Student: What surface of the target does this nanobody cover?

Tutor: The target is a glutaredoxin from Desulfovibrionaceae, and the surface of interest takes in a beta strand, neighbouring loops and helices, and the C-terminal tail. All the structures and binding effects we discuss come from computation, not measurement.

Student: Here is the target: MRKHIDIVIWDSEADRLHAIERNLRVAMRNLGLFGGISCQSEPPLLGRMGLTGRVPVLEIDGLYWSRGHGRVFSPHECEELLARIMREDIPSPDQL

And the starting nanobody: QVQLQESGGGLVQAGGSLRLSCAASGSTFSYNDMGWYRQAPGKQRELLASITSSGYTDYADSVKDRFTISRDNAKNTVYLQINSLKPEDTAVYYCNSEVLFSRRPPYEYWGQGTQVTVSS

A model of the two together, with the target as the first chain:
């Protein structure tokens, strides 16, 4: 099983960023998972990435994960997503 | 990219029920977390229900007692059972994936949806 995951949180709203980061850290602790969490929140960058209407979004391994505009990833959703990535139960870039 | 097609809408009397369907194409459906949304004229699109690839469900407070989301991965289909319909449920209903599959961020895409009209 994979033990290291680096995560980027894309969002412009500070309270959501903090909540998602907290939920991800809890999920990582529960799963015994290591890795960094970074945040990208600059409006021009969000615009260039086509994400302004989609945040919050998580970027892991070049794939983007969303739970709808304005919706915080819950602790359960974070744990479920990270567990899938640890098991490599995600489509590869070649399947996309 | 998963292609999605909504169906099952129509005209229904208040208190009635409909089952909306979202048919997906592609071999990656089983990885997708899915959501049902609606948009009434002059209002913002709202998330109604979501279901993870493993089957966990979540609902907006406004509909949680009346709507049920489900999925059938063998048929690549997500359903929304909508019961005890009220005139304020009149809207276009959409499904969408909560997973973005590429390094090149796609423009947000919403299909035509399926119209639900609830008469008094």

Tutor: Numbering is sequential along each chain, not by an antibody scheme. Mutated residues are always the binder's, and each step modifies the incumbent, the best design so far.

Student: Step one makes Asp33→Lys in CDR1, with Glu98→Gln and Phe101→Val in CDR3. The starting design has no reliable placement, so their original contacts are unknown. Would predicted binding differ?

Tutor: Yes, it is weaker. The variant is not reliably placed either, so no contact explains why.

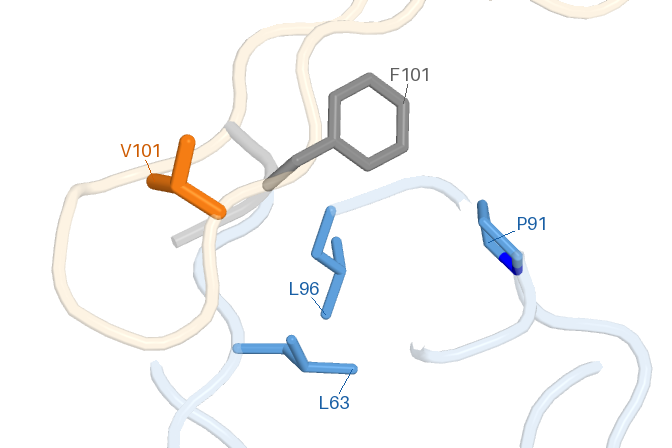
Binder Phe101→Val near target Leu63, Pro91 and Leu96, with the old side chain gray, the new one orange and target residues blue. Dashes in these pictures mark polar contacts in a single prediction; the text follows the consensus of the predictions, so the two can differ.

Student: Step two returns to the start for Tyr31→Gly in CDR1, Asp58→Ser in CDR2 and Arg103→Tyr in CDR3. Is that bad news for binding?

Tutor: Bad news, by the prediction. Glycine gives up an aromatic surface, but the pose stays uncertain and I cannot single it out.

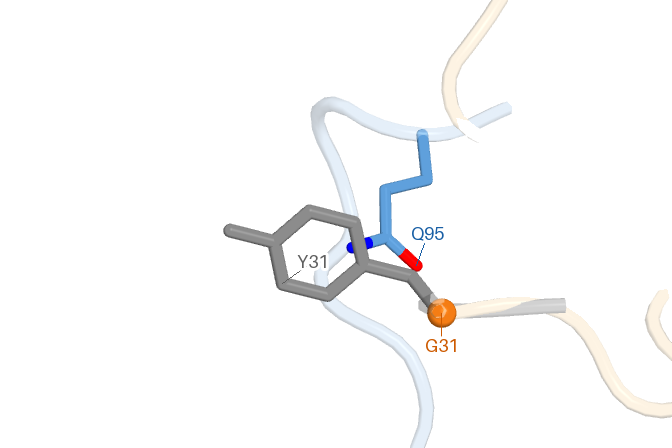
Tyr31→Gly near target Gln95, with the old binder laid onto the new pose.

Student: Would step three, Tyr31→Lys with Val99→Asn and Phe101→Met in CDR3, be expected to raise or lower binding?

Tutor: Lower it, most likely. The loops become more polar, though without a trustworthy pose that is only a possible cause.

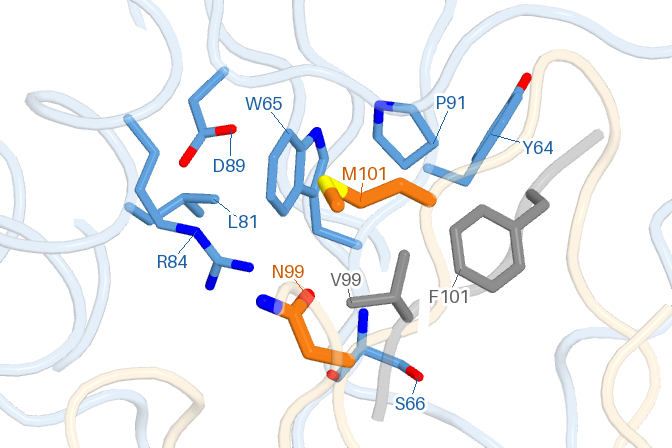
Phe101→Met and Val99→Asn near target Tyr64, Trp65, Ser66 and Arg84.

Student: Step four combines Ser53→Ala and Tyr56→Val in CDR2 with Ser102→Gly in CDR3. Does it impair binding?

Tutor: Yes, predicted binding is impaired. Each mutation removes a hydroxyl, but there are no dependable contacts to tie that to.

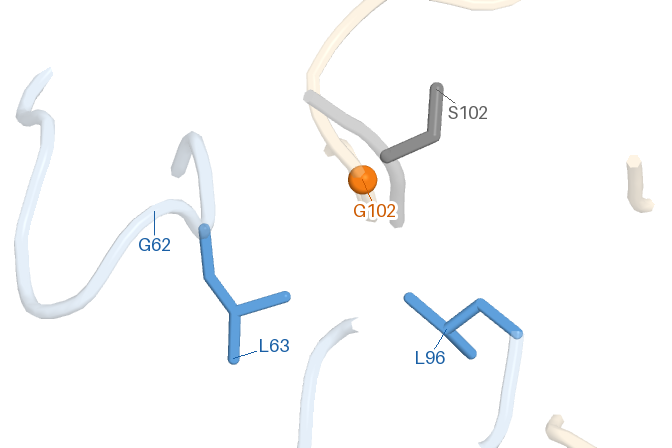
Ser102→Gly near target Gly62, Leu63 and Leu96.

Student: Does step five, Ser50→Asp in CDR2 with Glu98→Thr and Arg103→Glu, bind more tightly than the incumbent?

Tutor: No, less tightly in the prediction. The placement is still unresolved, and the starting design remains the incumbent.

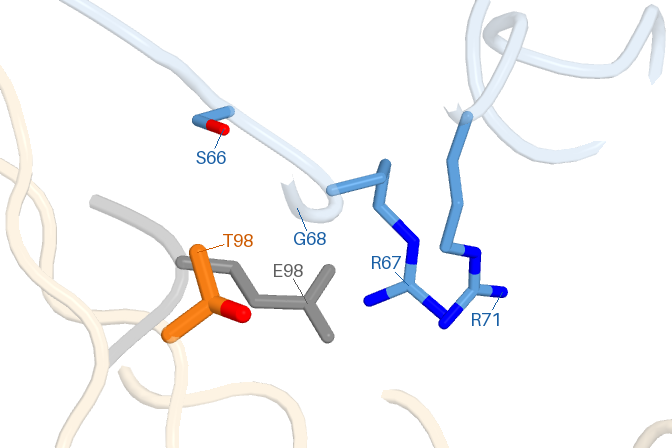
Glu98→Thr near target Ser66, Arg67 and Arg71.

Student: True or false: step six, Val99→Leu, Leu100→Met and Glu108→Asp, all in CDR3, would boost affinity.

Tutor: True, predicted affinity goes up, and all three are carried forward. A credible pose now appears. Leu99 rests against target Trp65 and Arg67, Met100 forms a backbone-to-backbone hydrogen bond with target Ser66, and Asp108 touches target Arg54. Longer nonpolar side chains may help seat CDR3 along the strand, though no mutation earns the credit alone.

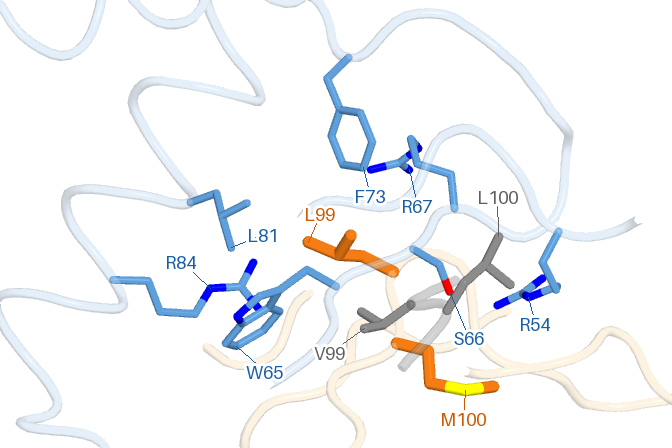
Leu100→Met and Val99→Leu near target Trp65, Ser66 and Arg67, with the old binder laid onto the new pose.

Student: Step seven is Tyr31→Trp and Ser53→Glu. Tyr31 contacts target Ile90 and hydrogen-bonds through its backbone to target Arg84, which Ser53 grazes. Would binding change?

Tutor: Yes, it is predicted to weaken, and the pose becomes uncertain. Glutamate near arginine sounds attractive, but both replacements are larger and might crowd this corner.

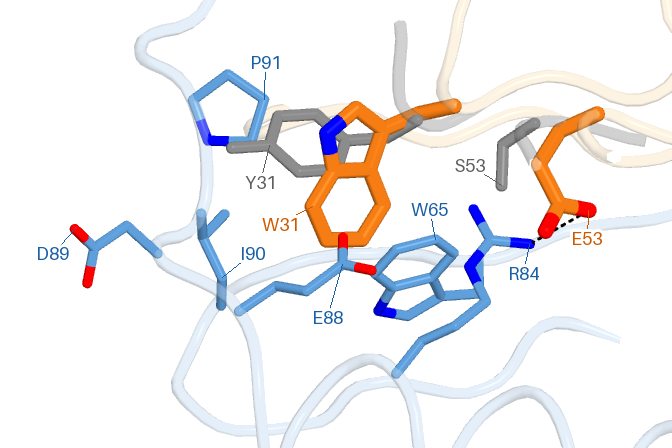
Tyr31→Trp and Ser53→Glu near target Arg84, Ile90 and Pro91.

Student: Step eight makes Arg103→Gly, Tyr107→Arg and Asp108→Gly in CDR3. Arg103 lies against target Leu63 and Leu96, hydrogen-bonding to the latter's backbone. Tyr107 skims target Arg54, and Asp108 touches it. Bad news?

Tutor: Very bad news in the model, with no reliable pose left. Glycines may loosen the loop and give up the hold on the tail, while Arg107 could repel target Arg54.

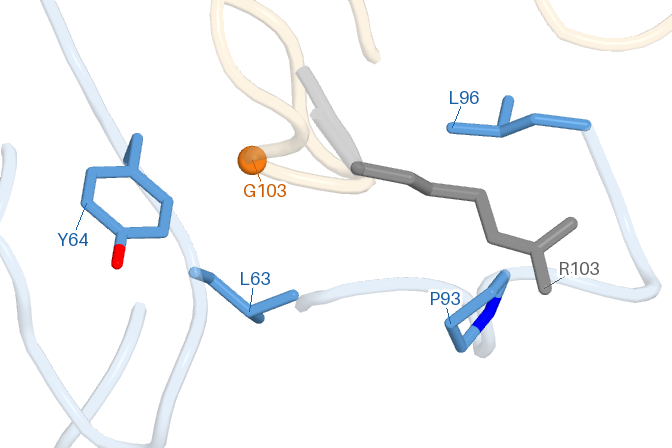
Arg103→Gly near target Leu63, Pro93 and Leu96.

Student: Step nine is Leu99→Phe, Pro106→Asp and Tyr107→His. Leu99 meets target Trp65 and Arg67, Pro106 nestles among target Leu51, Val57 and Tyr64, and Tyr107 brushes target Arg54. Should binding rise or fall?

Tutor: Fall, most likely. Phe99 keeps target Arg67 but swaps Trp65 for Phe73, and Asp106 touches only target Gly50. His107 gains a backbone hydrogen bond to target Arg54, and binder Glu98 a salt bridge with target Arg67. Those polar gains apparently do not repay the lost hydrophobic packing.

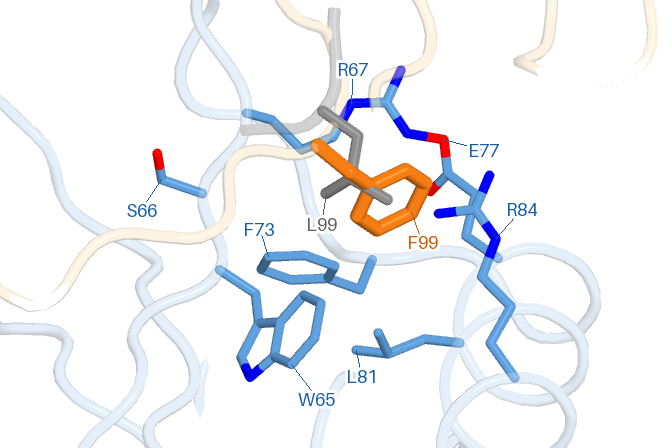
Leu99→Phe near target Trp65, Arg67 and Phe73.

Student: In step ten, Asp33→Thr replaces a salt-bridge partner of target Arg84, and Leu99→Ala shortens the side chain on target Trp65 and Arg67. Is binding impaired?

Tutor: Yes, the prediction is weaker and the placement doubtful. Threonine has no charge and alanine little reach, so either could be responsible.

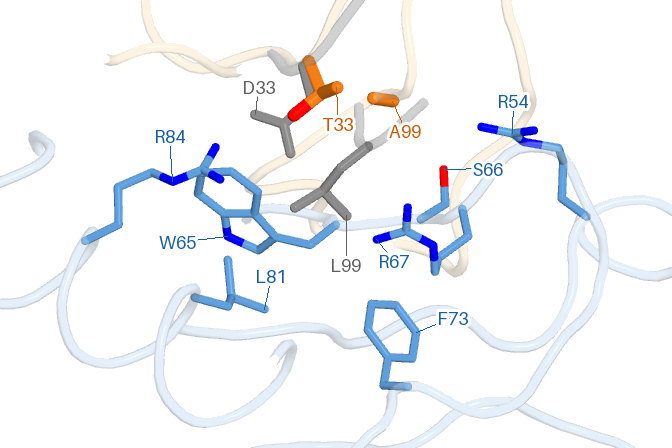
Leu99→Ala and Asp33→Thr near target Trp65, Arg67 and Arg84, with the variant laid onto the earlier pose.

Student: Step eleven is Pro105→Phe and Asp108→Tyr. Pro105, in CDR3, contacts target Met49, Leu51 and Tyr64, and Asp108 contacts target Arg54. Does this variant bind more tightly?

Tutor: No, far less tightly by the calculation, and it has no dependable pose. The patch is greasy, but proline's compact ring may both fit it and shape the loop. An acid beside target Arg54 is also lost.

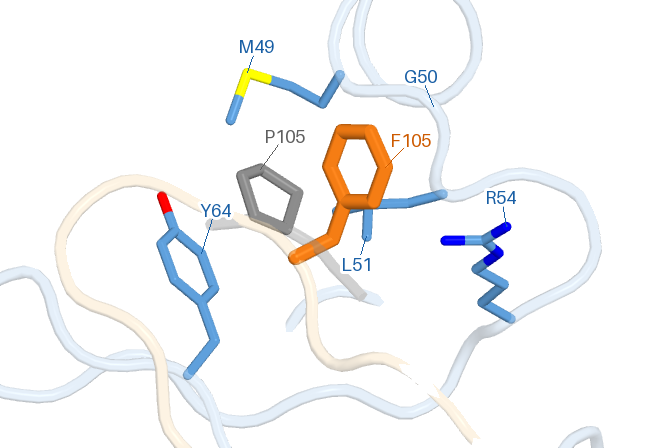
Pro105→Phe near target Met49, Leu51 and Tyr64.

Student: Step twelve pairs Tyr31→Val with Arg104→Ile. Tyr31 touches target Arg84 and Ile90, while Arg104, in CDR3, hardly reaches target Tyr64. True or false: affinity gets a boost.

Tutor: False; predicted affinity drops sharply and the pose is unclear. Valine may be too short for target Ile90, and both newcomers branch next to the backbone, which could alter the loops.

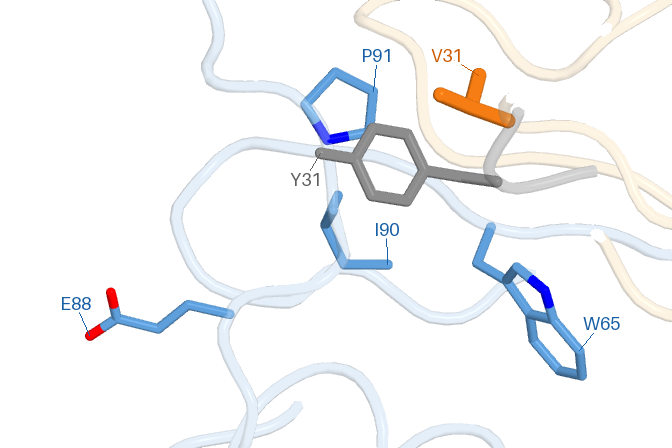
Tyr31→Val near target Trp65, Ile90 and Pro91.

Student: Step thirteen is Phe101→Leu and Tyr107→Leu. Phe101 sits against target Leu63, Trp65 and Ile90, and Tyr107 just brushes target Arg54. Would the binder bind any differently?

Tutor: Yes, much more strongly in the prediction, so this becomes the incumbent. Leu101 keeps target Leu63 and Trp65 but lets go of Ile90, and Leu107 makes fuller contact with target Arg54. Binder Pro106 loses target Tyr64. The contacts alone hardly explain so large a gain. Perhaps leucines, hydrophobic but slimmer than rings, let the loop settle better.

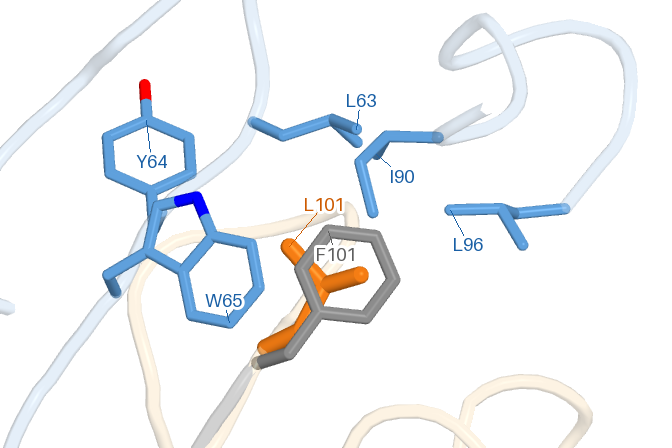
Phe101→Leu near target Leu63, Trp65 and Ile90.

Student: Step fourteen makes Leu101→Val and Ser102→Arg. Leu101 contacts target Leu63 and Trp65, and Ser102 pairs its backbone with that of target Tyr64. Is this bad news?

Tutor: Yes, predicted binding is far worse, with no settled pose. Valine may fall short of leucine's partners. Arginine could make the same backbone bond as serine, but may lack room.

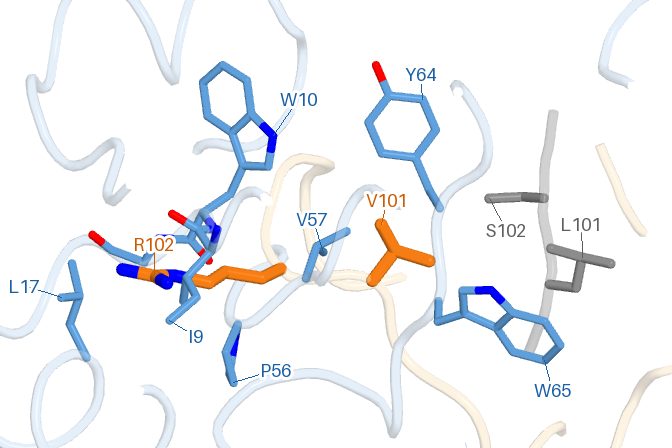
Leu101→Val and Ser102→Arg near target Val57, Tyr64 and Trp65, with the variant laid onto the earlier pose.

Student: Step fifteen changes the same two positions with Leu101→Asp and Ser102→Trp, and adds Arg103→Ser. Arg103 now lies against target Pro93 and Leu96, still bonding to the latter's backbone. Is binding expected to go up or down?

Tutor: Down, most likely by a lot, and the placement is unreliable. Plausibly, a charge suits the hydrophobic patch poorly, tryptophan crowds the strand, and serine cannot reach the tail.

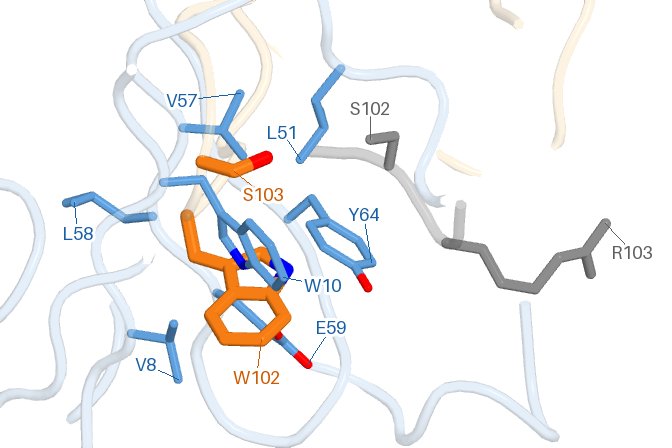
Ser102→Trp and Arg103→Ser near target Leu51, Val57 and Tyr64, with the variant laid onto the earlier pose.

Student: Step sixteen is Tyr31→Leu, Asp33→Tyr and Leu99→Ser. Tyr31 touches target Ile90 and Pro91 and bonds to Arg84, Asp33 forms a salt bridge with that arginine, and Leu99 leans on target Trp65. Does binding suffer?

Tutor: Yes, severely in the model, and no trustworthy pose remains. Losing an aromatic ring, a charge pair and a hydrophobic contact together could account for it.

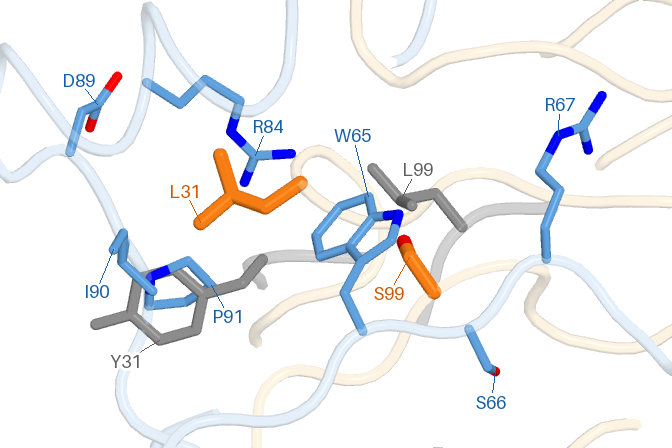
Tyr31→Leu and Leu99→Ser near target Trp65, Arg84 and Ile90.

Student: Step seventeen is Ser102→Lys and Leu107→Met, at the backbone partner of target Tyr64 and the side chain against target Arg54. Is binding tighter?

Tutor: No, it is predicted to be far weaker, with an uncertain pose. Every enlargement of Ser102 has accompanied a large loss, which suggests tight space, though methionine may contribute here.

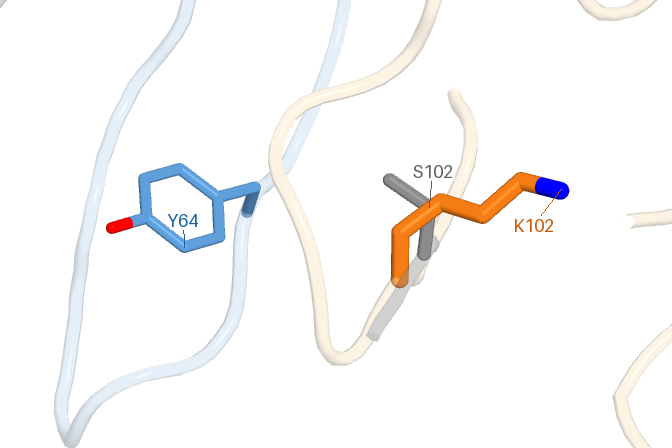
Ser102→Lys near target Tyr64.

Student: Which design comes out best overall?

Tutor: The one from step thirteen, carrying Val99→Leu, Leu100→Met, Phe101→Leu, Tyr107→Leu and Glu108→Asp. It is predicted to bind far better than the start, although its interface is modelled with only moderate confidence.

Its sequence is: QVQLQESGGGLVQAGGSLRLSCAASGSTFSYNDMGWYRQAPGKQRELLASITSSGYTDYADSVKDRFTISRDNAKNTVYLQINSLKPEDTAVYYCNSELMLSRRPPLDYWGQGTQVTVSS

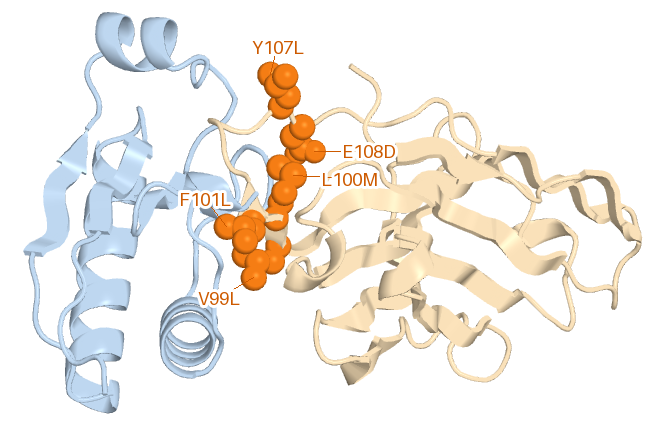
The final complex, with the target pale blue, the binder pale orange and side chains that differ from the start as orange spheres.

Student: So what does this target want from a binder?

Tutor: The predictions favor a CDR3 running along the target's strand, with binder Met100 and Ser102 pairing backbones with target Ser66 and Tyr64. They favor leucines at binder 99, 101 and 107, against target Trp65, Leu63 and Arg54, and prolines at 105 and 106 over target Leu51, Tyr64 and Val57. Around that core, binder Tyr31, Asp33 and Ser53 engage target Arg84, binder Glu98 pairs with target Arg71, and binder Arg103 holds the tail.

They disfavor bulk at binder 102, aromatic rings at 99, 101, 105 and 107, short or polar side chains at 99 and 101, and giving up Tyr31, the acid at 33 or the arginine at 103. Since every step changes several residues, each single-position preference remains an inference.